# Editing a minibinder against a plasmid stabilization protein

The target was a plasmid stabilization protein from the Microgenomates group, possibly a single domain of it. Its site combined an N-terminal strand with neighbouring helices, offering hydrophobic side chains among many lysines and arginines.

Target sequence: MNLELSEKARKCLKKLPRPIQKKAYKSFQLLLNNPRHPSLRSRKMSGTGFYEARIDYHNRFAFSIEGDTVLVLTLGMHDEGLGKK

Starting binder, a helical design of 76 residues: SDEDADVDAVLEVIRVLSRLLERIRRTGSDADAAALEAAIEEFRRRHRESDVADDIGDIADQYRRDAVAAMRAARQ

The two are predicted to dock like this:
Amino acid sequence: MNLELSEKARKCLKKLPRPIQKKAYKSFQLLLNNPRHPSLRSRKMSGTGFYEARIDYHNRFAFSIEGDTVLVLTLGMHDEGLGKK
Amino acid sequence: SDEDADVDAVLEVIRVLSRLLERIRRTGSDADAAALEAAIEEFRRRHRESDVADDIGDIADQYRRDAVAAMRAARQ
Repeated sequence: MNLELSEKARKCLKKLPRPIQKKAYKSFQLLLNNPRHPSLRSRKMSGTGFYEARIDYHNRFAFSIEGDTVLVLTLGMHDEGLGKK
Repeated sequence: SDEDADVDAVLEVIRVLSRLLERIRRTGSDADAAALEAAIEEFRRRHRESDVADDIGDIADQYRRDAVAAMRAARQ
């Protein structure tokens, strides 16, 4: 599977503290290797066709699967950025 | 520091090495395992002085471990 980040997701990732960026990289690596890895707590978001996965206790990312590509749409604290514009 | 280029560098490492690992799982071939190792060495060399050198090292080490496991599984 391929990995792509939207421009919004790239900007969000660049603004995260470095320790959280490291965790995000690990989560992306896990997702591409095994989307069902328990640490990700992947789930389909109701009514959107998008998925949510865990970076850590406070941080999540939203993604979609477009053919063979995982497209990361946004990331951040779970009350900031995932359902908000 | 140039965090834009650093983030893009780490994402490219993940993208490239993930595809190579998928090939190793499919083929179990020594050529594909060698391609992964060559890519790791190139990324380590390219980014040796960047702020993300340790991130790339950690990521590459995990891909190397996963590749060893994939080769062992293919050779059963």

All structures and outcomes here were computational predictions, untested by experiment. Each mutant was made from the best design so far, called the template, and compared with it.

## The loop and the end of helix 3

The first edit, p.Asp51Leu, replaced a binder loop residue that only grazed target Arg18. With it, the binder was predicted to bind far less avidly. No reliable pose emerged. So faint a contact could not explain this, although aspartate may have shaped the loop or suited the nearby positive charge.

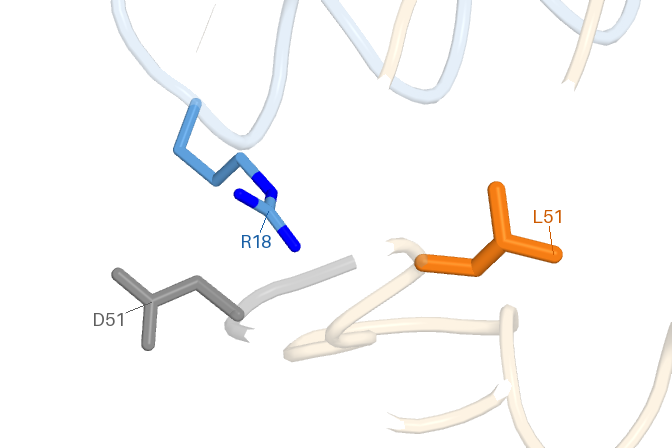
Binder p.Asp51Leu laid onto the template's pose near target Arg18, with the old side chain gray, the new one orange and target residues blue. Here and below, any dashes link polar atoms that lie close in one sampled model; a bond that most other predictions lack is treated as absent in the text.

In helix 3, p.Arg75Asn changed a residue with no lasting target contact. The mutant roughly matched the template in predicted binding. Asn75 also stayed clear of the target, and a new salt bridge from binder Arg19 to target Asp68 brought no evident benefit.

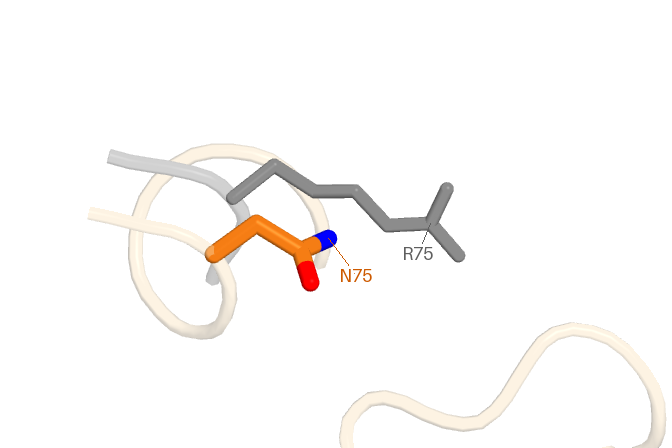
Binder p.Arg75Asn, with no target residue close enough to draw.

## Helix 1 and the loop

The pair p.Asp4Asn + p.Leu11Tyr altered helix 1, where Asp4 formed a salt bridge with target Lys14 and Leu11 nestled against target Leu5, Leu13, Tyr25 and Phe28. Modelling suggested poorer binding. Asn4 still touched Lys14 but lacked the bridge. Tyr11 shifted toward target Leu3, Glu4 and Arg10, hydrogen bonding to Glu4 and the Leu5 backbone, while binder Arg15 and Arg19 lost hydrogen bonds to that strand. Either the lost charge or the displaced packing could have been responsible.

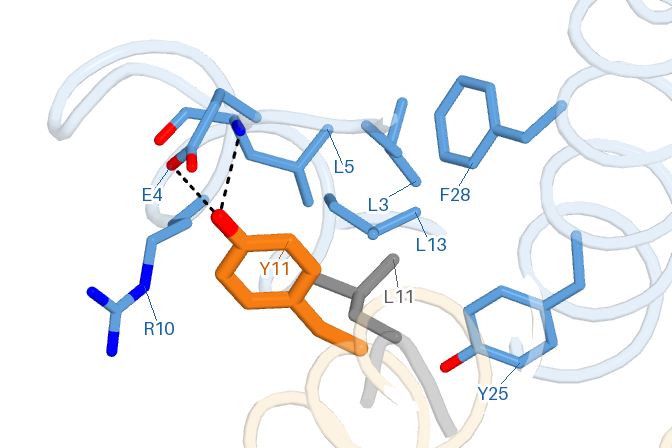
Binder p.Leu11Tyr among target Leu3, Glu4, Leu5, Arg10, Leu13, Tyr25 and Phe28.

With p.Arg19Gly, helix 1 gave up a side chain that touched and hydrogen bonded to target Asn2. This mutant underperformed the template in modelled binding. Gly19 made no stable contact, and glycine's flexibility may also have loosened the helix.

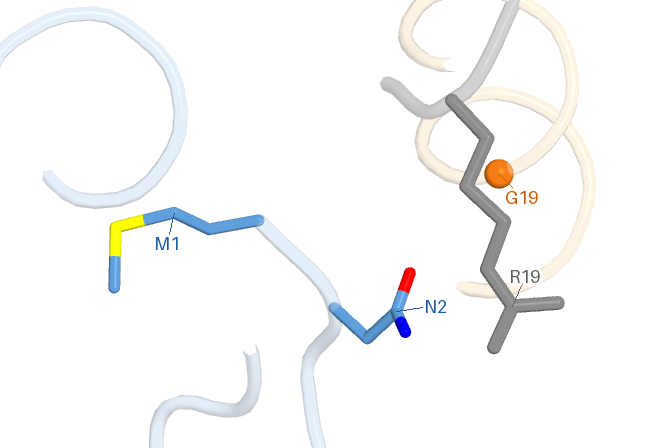
Binder p.Arg19Gly beside target Met1 and Asn2.

The loop edit p.Arg48Ala shortened a residue that made no persistent target contact. Predicted binding strength held about level. Ala48 made none either. The hydrogen bond from binder Arg19 to target Asn2 disappeared, suggesting that this bond alone mattered little.

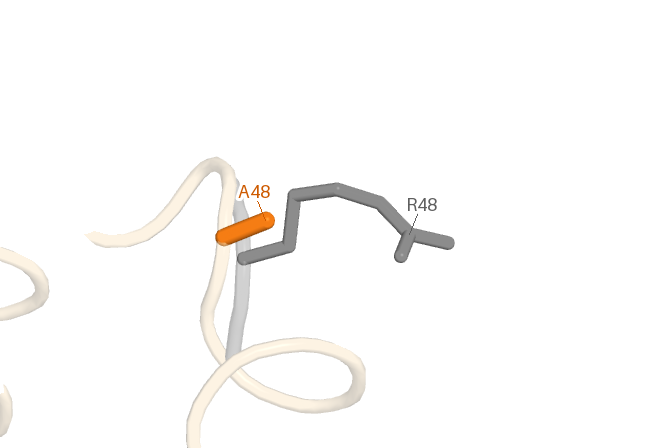
Binder p.Arg48Ala, with no target residue within drawing range.

Early in helix 1, p.Val7Pro replaced a valine resting on target Leu13 and Lys14. The computed interface was about as good as the template's. Pro7 kept both contacts. Proline often disrupts helices, but its compact ring was perhaps tolerable this close to the helix's start.

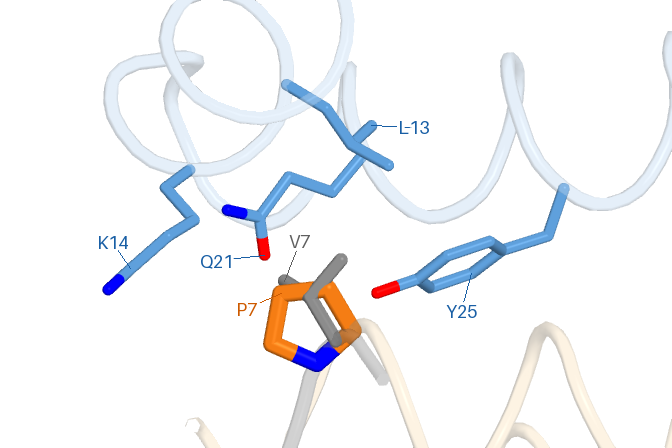
Binder p.Val7Pro near target Leu13, Lys14, Gln21 and Tyr25.

## The middle of helix 1 and its partners

In p.Leu11Tyr + p.Ile59Thr, tyrosine again replaced the leucine in the target's hydrophobic patch, alongside a change to helix 3's Ile59, whose backbone hydrogen bonded to target Gln29. The binder was expected to bind far less avidly. Its placement was too uncertain for contacts to be read. Tyrosine's bulk and threonine's weaker helix preference were both plausible causes.

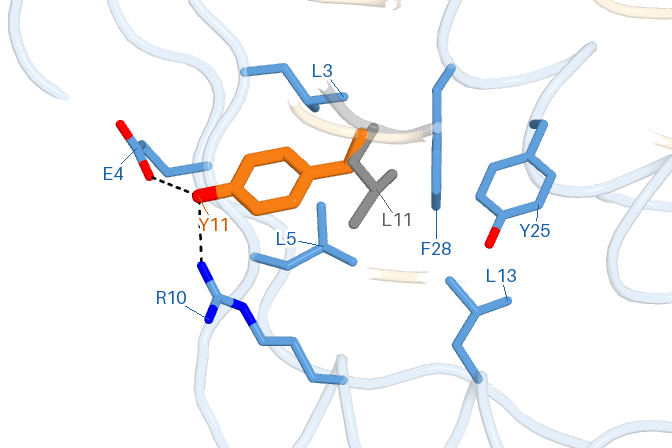
Binder p.Leu11Tyr with target Leu3, Glu4, Leu5, Arg10, Leu13, Tyr25 and Phe28.

The edits p.Leu11His + p.Asp55Asn changed the same leucine and a helix 3 aspartate that formed a salt bridge with target Lys22. In prediction, the mutant fell far short of the template. It too lacked a dependable pose. A polar ring probably suited the hydrophobic patch poorly, though the lost charge could not be excluded.

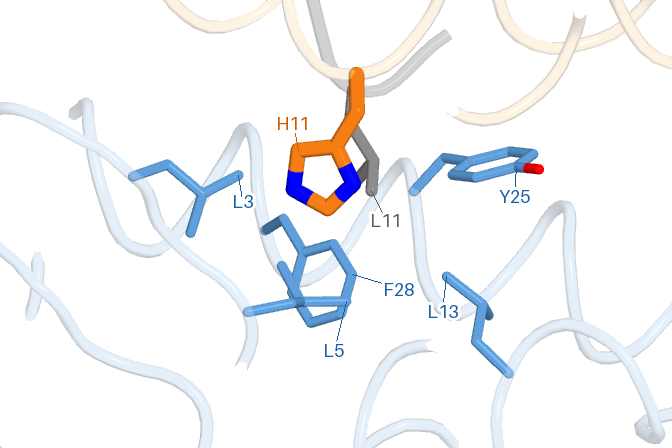
Binder p.Leu11His laid onto the template's pose, facing target Leu3, Leu5, Leu13, Tyr25 and Phe28.

Next, p.Leu11Ile + p.Ile14Val changed Leu11 together with Ile14, one turn along, which leaned on target Tyr25. The calculation pointed to poorer binding. Ile11 exchanged target Leu13 for Leu3, while Val14 merely brushed target Leu3, Tyr25, Gln29 and Leu32. Both residues branch close to the backbone, and together they may have filled the patch less well.

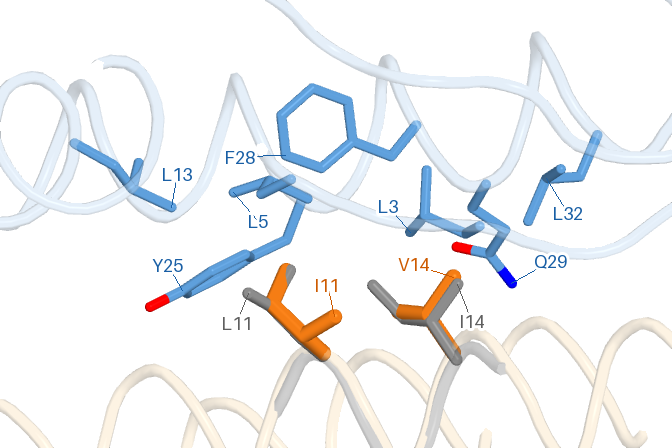
Binder p.Leu11Ile + p.Ile14Val against target Leu3, Leu5, Leu13, Tyr25, Phe28, Gln29 and Leu32.

The combination p.Leu11Phe + p.Asp54Phe put aromatic rings at the patch-facing Leu11 and at Asp54, which had no regular contact from helix 3. Modelled binding was far below the template's. Phe11 met target Leu3, Leu5, Tyr25 and Phe28, and Phe54 stayed off the target. Binder Val7, Ile14 and Arg25 lost contacts with target Lys14, Tyr25 and Asn33, respectively. The larger ring may have shifted helix 1, but neither edit was isolated.

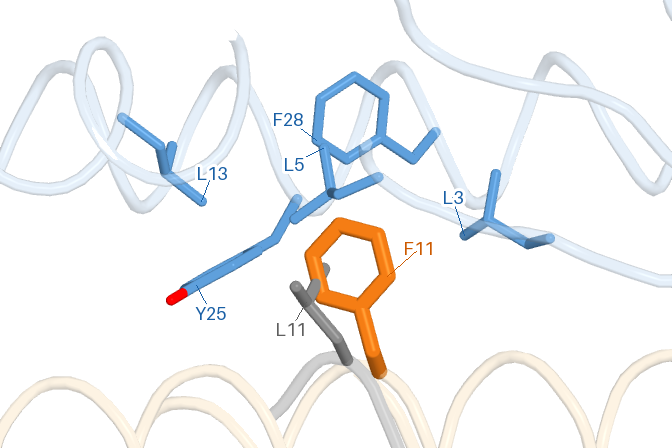
Binder p.Leu11Phe among target Leu3, Leu5, Leu13, Tyr25 and Phe28.

The single edit p.Ile14Leu rearranged the helix 1 side chain lying against target Tyr25. Predicted binding strength grew greatly, and this mutant became the template. Leu14 reached target Leu3, Phe28 and Gln29. Binder Ser18 gained a hydrogen bond to the target's Met1 backbone, and binder Asp55 settled against Tyr25 as Leu11 left it. Branching one carbon farther out probably let leucine fit the hydrophobic surface more closely.

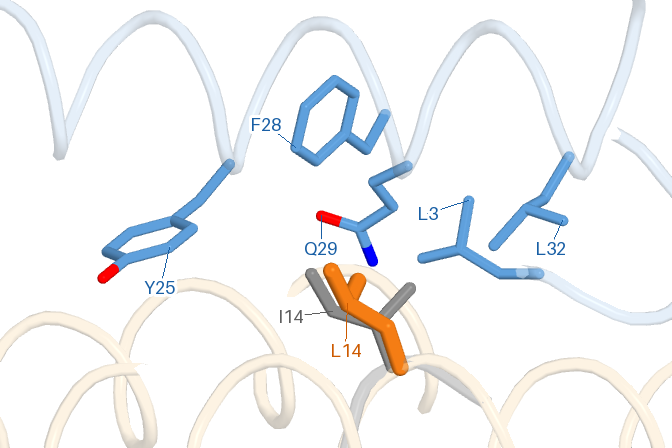
Binder p.Ile14Leu near target Leu3, Tyr25, Phe28, Gln29 and Leu32.

On that template, p.Leu11Asn + p.Asp51Glu altered Leu11, now against target Leu5, Leu13 and Phe28, and Asp51, whose backbone hydrogen bonded to target Arg18. The computed interface was far worse. Glu51 preserved its bond, but Asn11 only skimmed target Leu3, Leu5, Arg10 and Tyr25. Lost hydrophobic packing seemed the likelier cause, although the loop edit could have contributed.

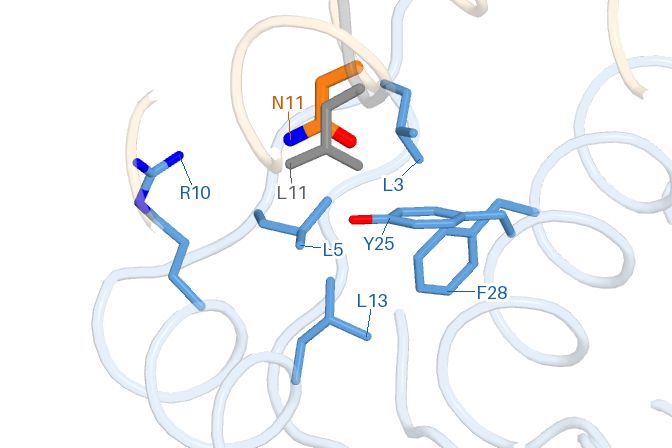
Binder p.Leu11Asn facing target Leu3, Leu5, Arg10, Leu13, Tyr25 and Phe28.

## The flanks of helix 1 and the face of helix 3

Late in helix 1, p.Leu21Ala trimmed a residue in marginal contact with target Asn33. The binder was predicted to bind much as before. Ala21 no longer reached the target, so that touch apparently contributed little.

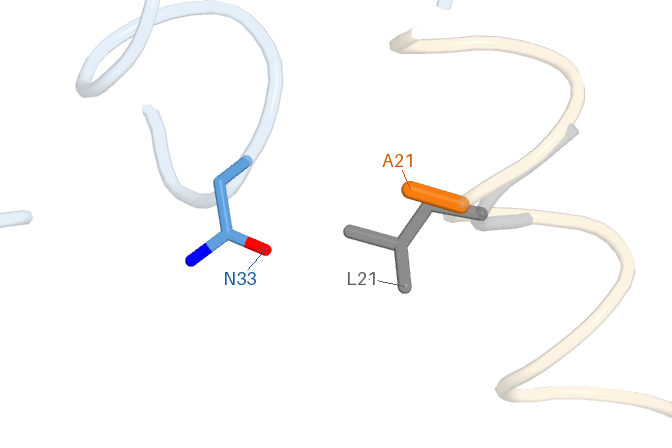
Binder p.Leu21Ala beside target Asn33.

The pair p.Asp4Trp + p.Arg19Asn changed Asp4, then resting on target Lys14, and Arg19, by then hardly touching target Asn2. The mutant approximately matched the template in expected binding. Trp4 lay along target Arg10, Lys11 and Lys14, and Asn19 hydrogen bonded to the target's Met1 backbone. However, binder Leu11 and Leu14 both lost target Phe28, so gains at the edges may have offset losses in the centre.

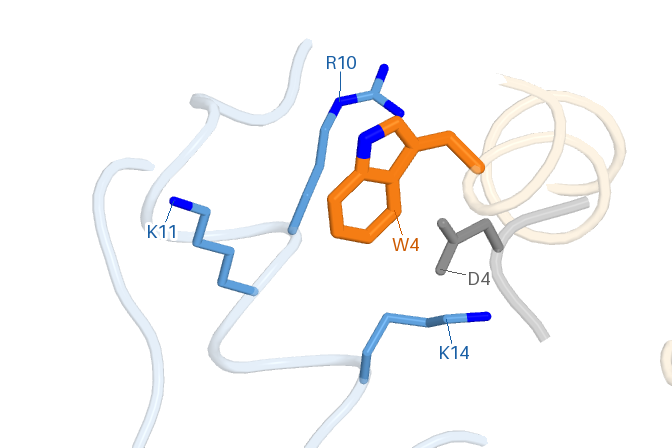
Binder p.Asp4Trp against target Arg10, Lys11 and Lys14.

In p.Val7Ile + p.Ile59Leu, the old valine touched target Leu13 and Lys14, and the old isoleucine hydrogen bonded through its backbone to target Gln29. Modelling suggested better binding, and both edits entered the template. Ile7 kept valine's partners, while Leu59 retained the bond and added packing against target Tyr25, Lys26 and Gln29. Binder Asp4 gained a salt bridge to target Arg10, though Leu11 lost target Phe28. Broader contact from helix 3 was a plausible reason, but neither edit was tested alone.

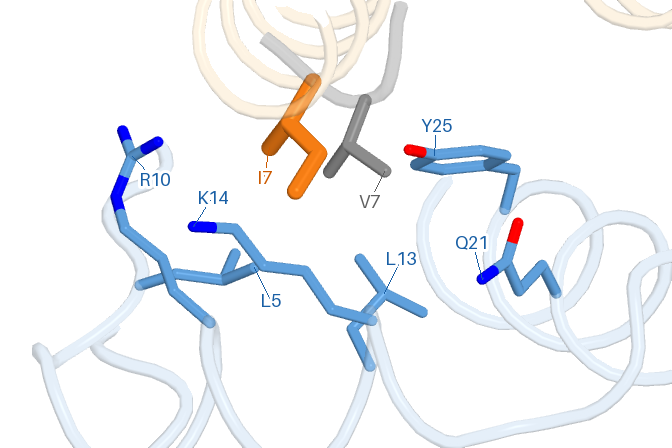
Binder p.Val7Ile near target Leu5, Arg10, Leu13, Lys14, Gln21 and Tyr25.

With p.Asp55Gln, helix 3 lost an aspartate that bridged to target Arg18 and Lys22 and touched Tyr25. Modelled binding stayed near the template's, and the edit was not kept. Gln55 hydrogen bonded to Arg18 and lay against Lys22 and Tyr25, while binder Asp58 lost its bridge to Lys22. The neutral contacts may have compensated for the missing salt bridges.

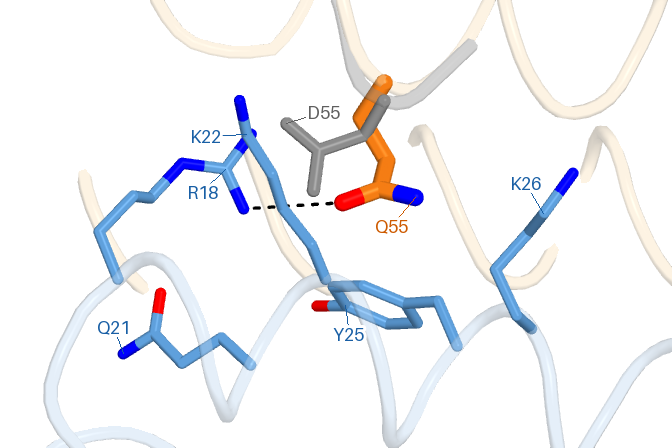
Binder p.Asp55Gln among target Arg18, Gln21, Lys22, Tyr25 and Lys26.

## The whole interface

The best design carried p.Val7Ile + p.Ile14Leu + p.Ile59Leu. It was predicted to bind far better than the starting binder, with a confidently modelled interface.

Final sequence: SDEDADIDAVLEVLRVLSRLLERIRRTGSDADAAALEAAIEEFRRRHRESDVADDIGDLADQYRRDAVAAMRAARQ

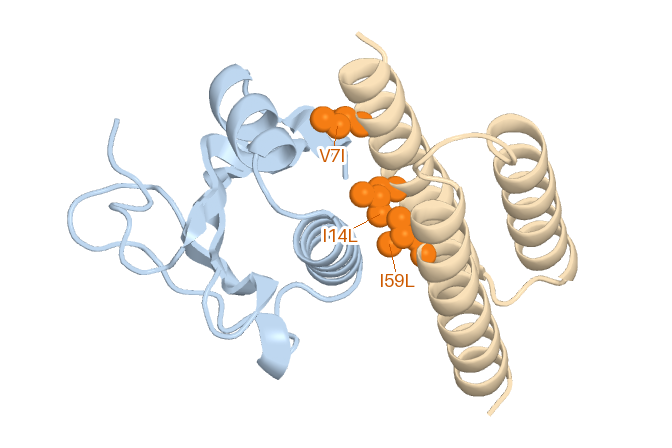
The final complex, with the target pale blue, the binder pale orange and side chains that differ from the start as orange spheres.

The predictions favored medium-sized aliphatic side chains at the centre. Binder Leu14, against target Leu3, Phe28 and Gln29, gave the clearest gain. Binder Leu11 covered target Leu3 and Leu5, and every mutant replacing it fared worse, though each carried a second edit. Ile7 against target Leu13 and Lys14, with Leu59 against target Tyr25, Lys26 and Gln29, was favored as a pair.

Around this core, binder Asp4, Asp8, Asp55 and Asp58 met the target's positive charges, and binder Arg15 paired with target Glu4. Charge appeared negotiable at positions 4 and 55, and positions 21, 48 and 75 tolerated smaller residues. The predictions argued against leucine at binder position 51, glycine at 19 and, less directly, aromatic or polar residues at 11.